# Pairing a minibinder with an exposed strand of a CBS domain protein

An exposed β-strand poses a particular chemical problem. A binder must replace the water around its backbone with well-aligned hydrogen bonds, while fitting side chains onto the surrounding surface. On this CBS domain-containing protein from Pseudomonadota, that surface mixed aromatic and aliphatic groups with charged ones.

Target sequence: MLVSDVMTRGCTTCDRTTSLQEAASIMNREDIGILPVSEDERLIGMITDRDIVIRGVAEDKVPHETKVAELMSDEVYYCFDDQLCEDVATNMAELQVRRLPVVDRNKRLVGIVTIGDLAARGAPAKAKKALQGVSSDSPSQT

Starting minibinder, 74 residues: DDSDYVTLEVKAKDKNGKERTLRVLVRKDDGGFTSVTVEYDGYILMNILFKDEISEEKVAKIALKAFDKYLANQ

In silico complex, binder last:
Amino acid sequence: MLVSDVMTRGCTTCDRTTSLQEAASIMNREDIGILPVSEDERLIGMITDRDIVIRGVAEDKVPHETKVAELMSDEVYYCFDDQLCEDVATNMAELQVRRLPVVDRNKRLVGIVTIGDLAARGAPAKAKKALQGVSSDSPSQT
Amino acid sequence: DDSDYVTLEVKAKDKNGKERTLRVLVRKDDGGFTSVTVEYDGYILMNILFKDEISEEKVAKIALKAFDKYLANQ
């Protein structure tokens, strides 16, 4: 089963000049916690509601004056739409990420896949292990 | 564009101390972004996008971290 079979297609995005206020408004309106940042249909970054709180509000940034590009991650993990769900679930466990933007082989942003999408359909066993993997990294306490 | 594509080899040691080779694909995208794909043994270990240019030294460190995580799950 390919990532393209389970991913959310046509995800809402923003651009580098979008304010934190507008990004939060989009997140609220769409009931989502993460926005890919795109330029000319290509992935350039990601921003989450947590980013806005921790790196925006907590650092006294003015939401309508601060742009997503100032807070978006400098390093963004992603996957290809033609990768196997099992392989991507394994990558998500190893990288400790819960969401990946999905691109095609021309690097155009085509969707988002979550560990929940993989747990529901694409790789139930691998995704369940990934969701539970945090405790397996801890030593047993006696 | 695709013409800016470079392949790097990163040497790493496995759990037994044996030298292994990671294949790292580096591409400069439009707007100054850099795409990196780390491959080992025919599988993609990670894909990562950087906002700016990235040194070969940092690329190698990232590839080694991905390999360390891969080994930890073997």

The structures and binding effects described here all came from computation, and none was measured.

In the starting model, the binder's fourth strand ran along the target's edge. Binder Asn47, Leu49 and Lys51 formed backbone hydrogen bonds with target Tyr78, Val76 and Asp74, respectively, while the binder's helix rested against target Glu94. A script chose the mutations, and each design was compared with its parent, the best design up to that point.

## The pairing strand and its flanks

Alanine in place of Phe33, together with lysine in place of Tyr43, was predicted to improve binding. Phe33, on the binder's third strand, had packed against target Ile44, whereas alanine kept no steady contact. On the fourth strand, Tyr43 had only grazed target Asp87, and lysine formed a salt bridge with it. Binder Asp30 also paired with target Arg42, and binder Lys51 settled against target Met72. The charge pair at Asp87 was a plausible source of the gain, but neither mutation was tested alone. Both were carried forward in the new parent.

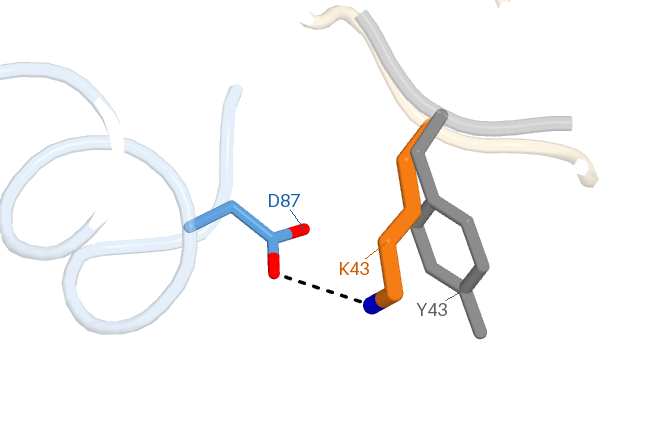
Lysine in place of binder Tyr43 near target Asp87, with the old side chain gray, the new one orange and target residues blue. Throughout, dashed lines are the polar contacts of just the one model drawn; the text follows the consensus of the predictions, so the two can differ.

With glutamate in place of Leu45, on the fourth strand, predicted affinity decreased. The backbone hydrogen bond to target Asn91 survived, but the new carboxylate sat near target Glu94. Binder Ile44 lost its own bond to Asn91, and binder Met46 and Ile48 lost packing on target Tyr77 and Glu75, respectively, although binder Lys43 gained packing on Asp87. Repulsion between the acids may have unsettled the strand.

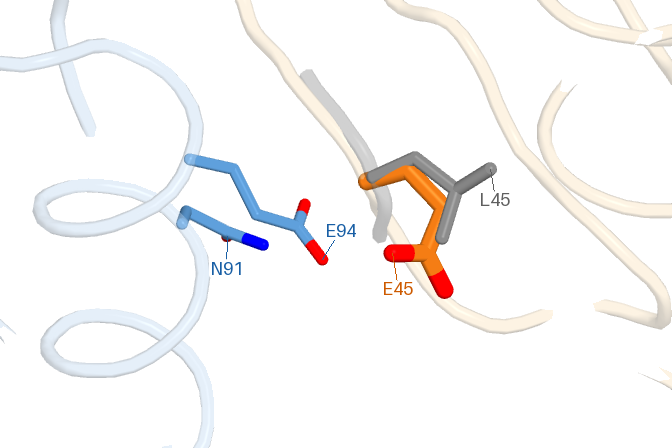
Glutamate in place of binder Leu45, with target Asn91 and Glu94.

Phenylalanine in place of Ile48 ranked far worse than the parent. In the middle of the pairing strand, isoleucine had lain against both Glu75 and Tyr77 of the target. The ring kept only the Tyr77 contact, and the salt bridge from binder Lys43 to target Asp87 disappeared. Hydrophobicity alone was apparently insufficient here.

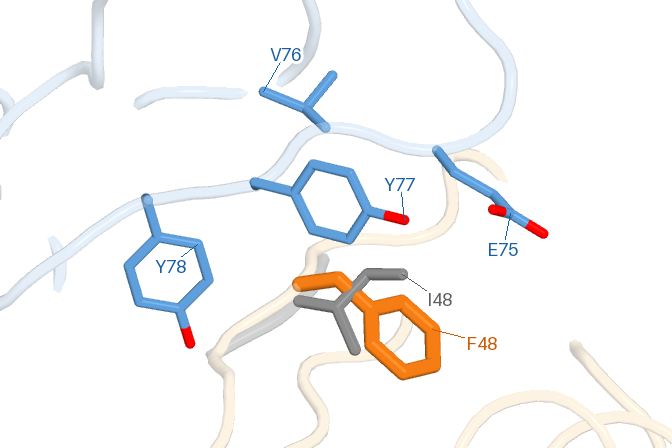
Phenylalanine in place of binder Ile48, beside target Glu75, Val76, Tyr77 and Tyr78.

Isoleucine in place of Leu45 left predicted affinity essentially unchanged, and leucine stayed. Both residues made the same backbone hydrogen bond to target Asn91. Set beside the glutamate result, this suggested that the position accepted either aliphatic shape but disliked an acid.

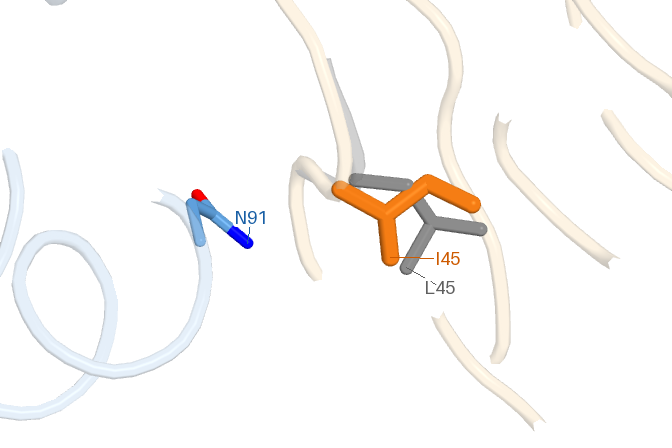
Isoleucine in place of binder Leu45, next to target Asn91.

The design with arginine in place of Ile48 was expected to be a much weaker binder. Arginine still packed on target Tyr77 and traded the packing on Glu75 for a salt bridge, which looked reasonable on paper. An exposed ion pair, however, must pay for displacing water and ordering a flexible side chain. It probably could not make up for the fit of the compact isoleucine.

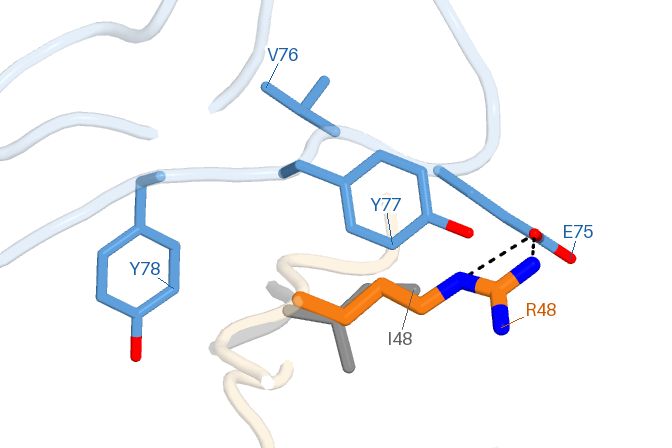
Arginine in place of binder Ile48, with the target strand from Glu75 to Tyr78.

Tyrosine in place of Asn47, combined with lysine in place of Ile48, was predicted to impair binding severely. Besides pairing with the backbone of target Tyr78, Asn47 had used its side chain to hydrogen-bond to that backbone and to Gln83, and had packed on Tyr78 and Phe80. The mutant could not be placed reliably on the target, so its contacts were unknown. Losing the small amide may have hurt, but the change at position 48 could have been enough by itself.

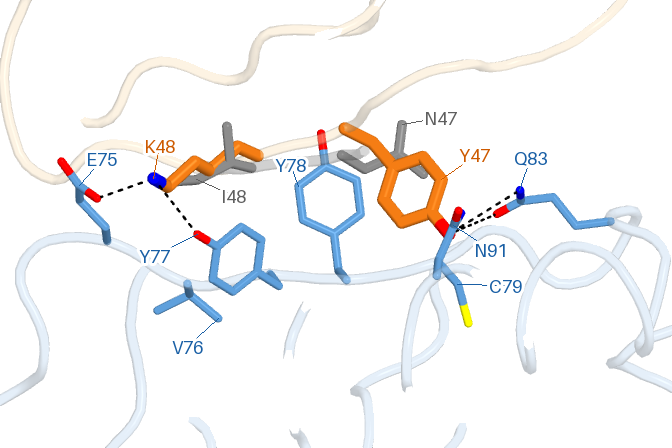
Tyrosine and lysine in place of binder Asn47 and Ile48, around target Glu75, Tyr77, Tyr78 and Gln83.

## The helix and the middle of the strand

Predicted affinity increased with arginine in place of Tyr70, on the binder's helix. Tyrosine had made only glancing contact with target Glu94. Arginine packed against that residue and formed a salt bridge with it, while binder Asn73 gained a hydrogen bond to the same glutamate. A long, positive side chain seemed well suited to reach this acid, and here it replaced a residue that had done little at the interface. This design became the parent.

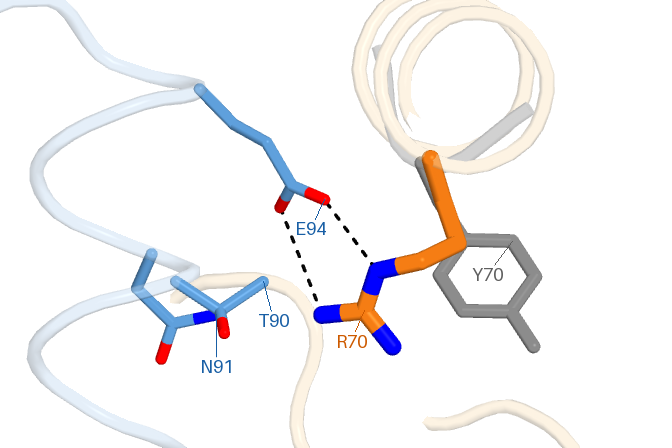
Arginine in place of binder Tyr70, near target Thr90, Asn91 and Glu94.

Serine in place of Asp1 and arginine in place of Lys69 together ranked about level with the parent. Position 1, at the N-terminus, had no lasting target contact in either form. On the helix, Lys69 had packed on target Glu94 and hydrogen-bonded to its backbone. Arginine kept only the packing, and binder Asn73 also lost its bond to Glu94, without an evident net cost. The pair was not retained.

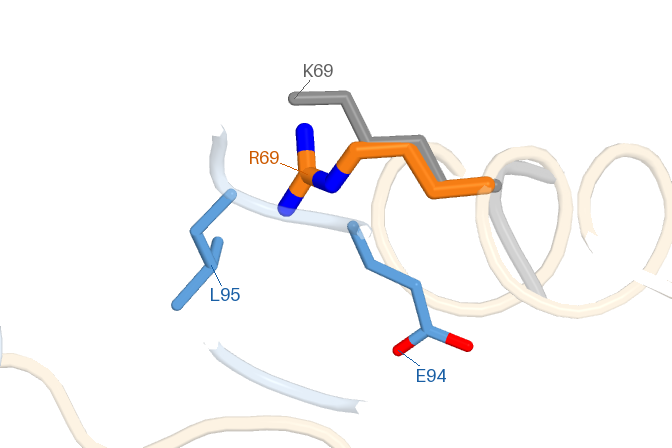
Arginine in place of binder Lys69, beside target Glu94 and Leu95.

Histidine in place of Ile48 caused a large decrease in predicted affinity. It touched target Glu75 and Tyr77, as isoleucine had, and reached Val76 too, so the contacts alone did not explain the result. Phenylalanine, arginine and histidine all lack isoleucine's β-branch, which favors an extended backbone. The position may therefore have depended on strand stability as well as a compact nonpolar shape.

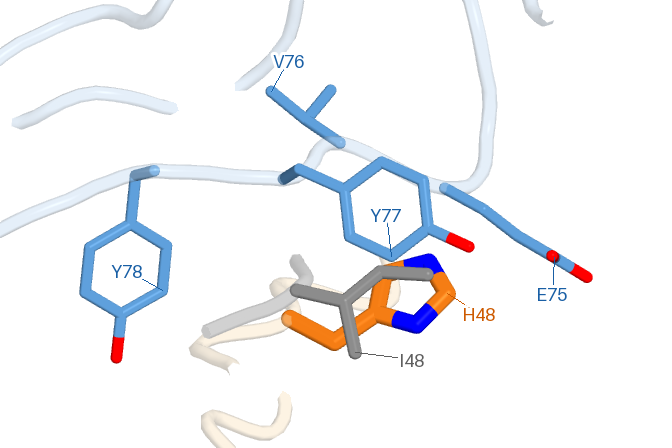
Histidine in place of binder Ile48, against target Glu75, Val76, Tyr77 and Tyr78.

## The N-terminus and the surrounding rim

On its own, serine in place of Asp1 made no appreciable difference to predicted binding. Neither residue held on to the target, so the terminal negative charge appeared unimportant. The parent stayed as it was.

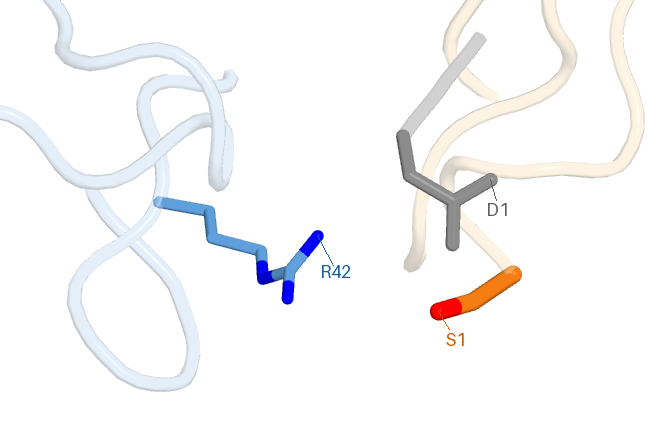
Serine in place of binder Asp1 near target Arg42, with the old binder laid onto the new pose.

The design with tyrosine in place of Asp2 and glutamine in place of Lys28 was expected to bind about as well as the parent. Tyr2 gained a hydrogen bond to target Arg105, where aspartate had made no steady contact. Position 28, on the second strand, stayed clear of the target. A bond from a mobile terminus may repay little more than the cost of holding it still, and neither mutation was kept.

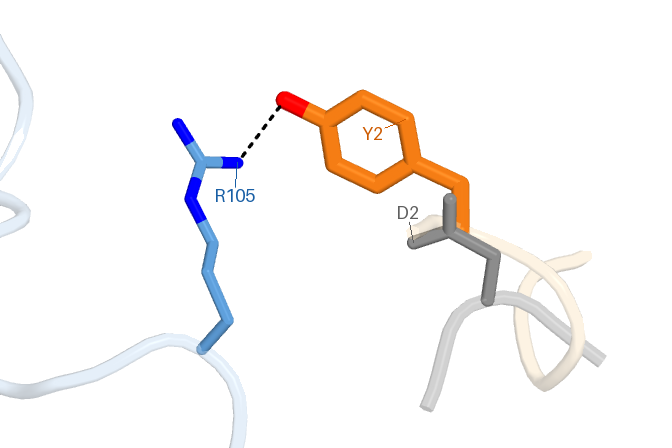
Tyrosine in place of binder Asp2, with target Arg105.

Predicted affinity also held steady with glutamate in place of Asp29 and valine in place of Ile62. On the second strand, either acid formed a salt bridge with target Lys107. Position 62, in the helix, did not engage the target before or after. These conservative mutations preserved the existing chemistry and were set aside.

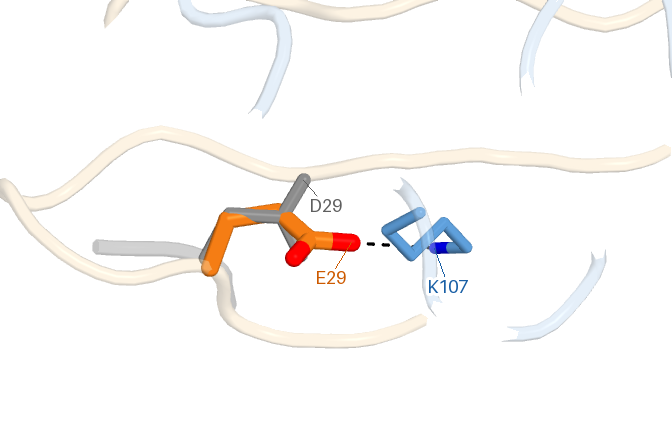
Glutamate in place of binder Asp29, facing target Lys107.

Proline in place of Ser3 ranked neither better nor worse, and serine remained. Proline restricts the backbone, but neither residue made a persistent target contact from this terminal loop, so there was probably little to stabilize or disturb.

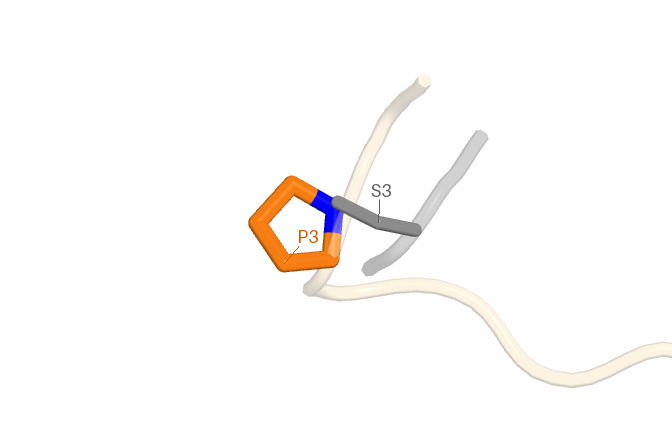
Proline in place of binder Ser3, with no target residue close enough to be drawn.

Combining tyrosine in place of Asp2 with arginine in place of Lys69 was predicted to leave binding much the same. Tyr2 again reached target Arg105. Arg69 again packed on target Glu94 without lysine's bond to its backbone, and binder Asn73 lost its hydrogen bond. These effects could have been individually small or could have cancelled. The parent was retained.

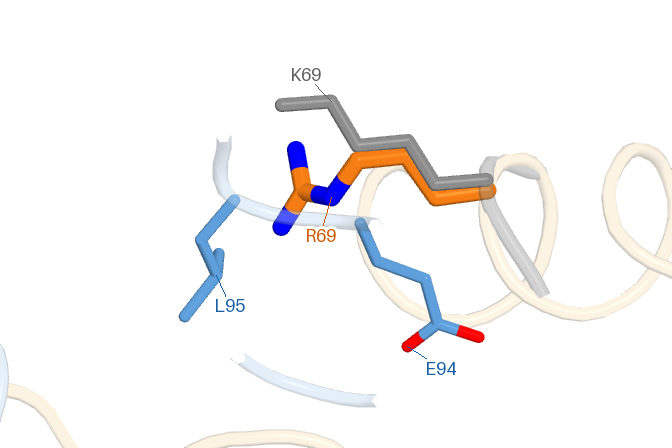
Arginine in place of binder Lys69, shown with target Glu94 and Leu95.

Tested alone, glutamate in place of Asp29 ranked alongside the parent and was not adopted. The salt bridge to target Lys107 persisted, suggesting that the flexible lysine could accommodate an acid of either length.

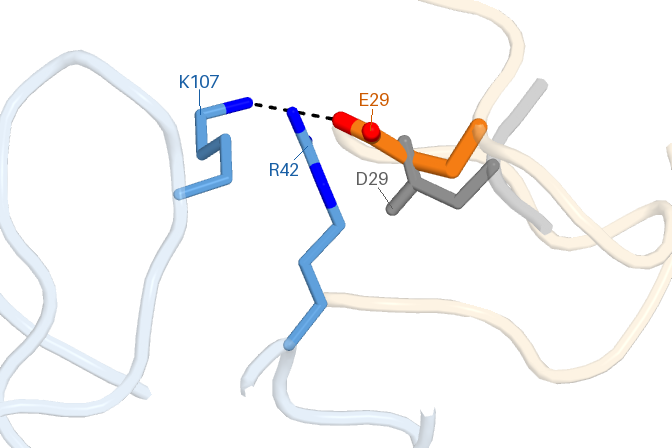
Glutamate in place of binder Asp29, with target Arg42 and Lys107.

## The ends of the pairing strand and the outer sheet

Methionine in place of both Ile44 and Lys51 gave what was expected to be a weaker binder. Binder Met44 kept isoleucine's packing on target Phe80 and Gln83 and its backbone bond to Asn91. In the loop after the strand, Met51 preserved the packing and backbone pairing with target Asp74. It lost the salt bridge that lysine made there in this parent, and packed on target Ile44 instead of Met72. The missing charge pair was a plausible cause, but losing β-branching at binder position 44 could also have contributed.

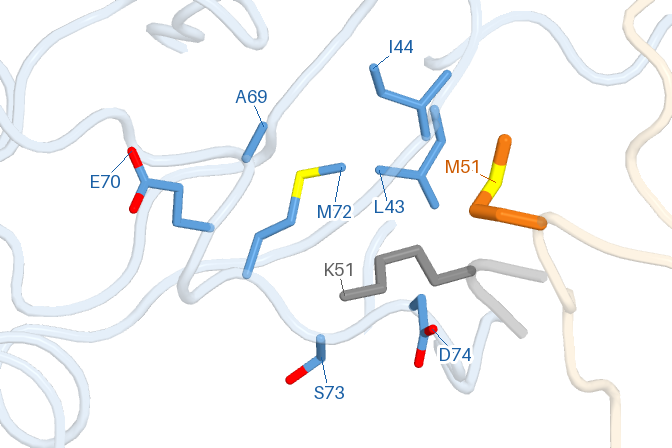
Methionine in place of binder Lys51, among target residues including Ile44, Met72 and Asp74.

With proline in place of Asp30 and arginine in place of Lys69, predicted affinity hardly moved. In this parent, Asp30 on the second strand lay near the like-charged target Asp40. Proline removed that pairing and packed on target Arg42, while binder Leu49 gained packing on target Val76. Arg69 kept its packing on target Glu94, but the hydrogen bonds from binder positions 69 and 73 were again lost. Any benefit from relieving the repulsion was apparently small or offset, and the parent stood.

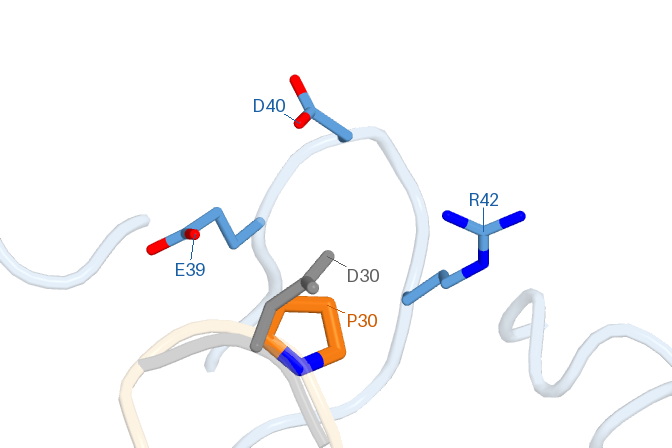
Proline in place of binder Asp30, near target Glu39, Asp40 and Arg42.

Aspartate in place of Glu9 ranked about the same as the parent and was not kept. This position on the binder's first strand had no steady target contact with either acid.

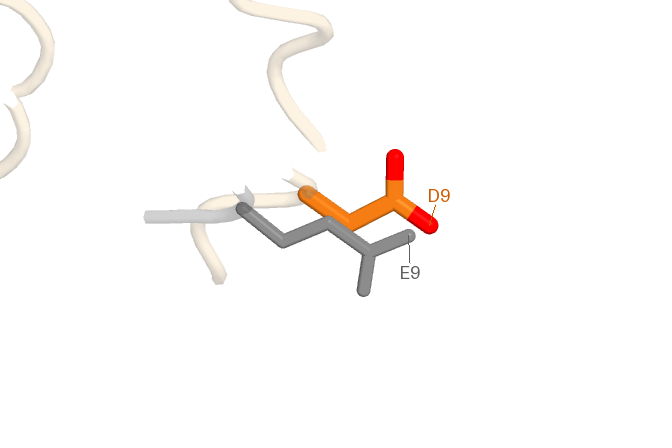
Aspartate in place of binder Glu9, with no target residue near enough to be drawn.

## The whole interface

The best design overall carried alanine in place of Phe33, lysine in place of Tyr43 and arginine in place of Tyr70. It ranked far better than the starting design, and its interface was predicted with confidence.

Final sequence: DDSDYVTLEVKAKDKNGKERTLRVLVRKDDGGATSVTVEYDGKILMNILFKDEISEEKVAKIALKAFDKRLANQ

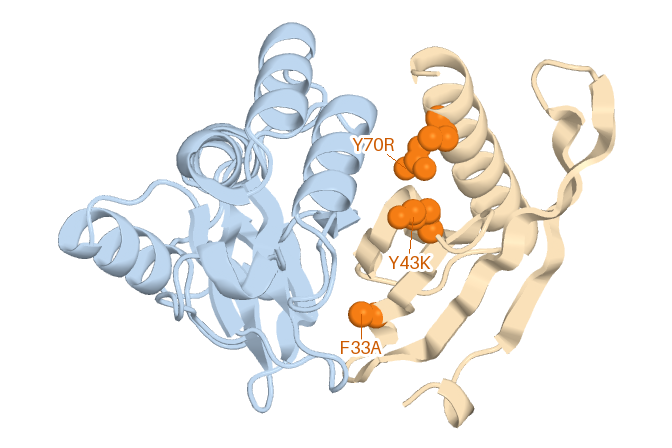
The final complex, with the target pale blue, the binder pale orange and side chains that differ from the start as orange spheres.

The predictions favored a binder strand paired with target Asp74, Val76 and Tyr78, with isoleucine at position 48 lying across Glu75 and Tyr77. Aromatic or basic replacements there were strongly disfavored. Binder Ile44, Met46 and Leu49 supplied the surrounding nonpolar packing, and Asn47 a small hydrogen-bonding amide, though none of these was varied alone. Position 45 accepted leucine or isoleucine, but not an acid close to target Glu94.

Around that core, the predictions favored positive side chains reaching the target's acids. The clearest case was binder Arg70 at Glu94, while Lys43 at Asp87 and Lys51 at Asp74 were supported only by double mutants. Either acid served at binder position 29 opposite target Lys107, and the N-terminal changes offered no predicted gain. The favored approach was to add complementary charge where a side chain had been doing little, and to avoid trading away the strand's close packing for it.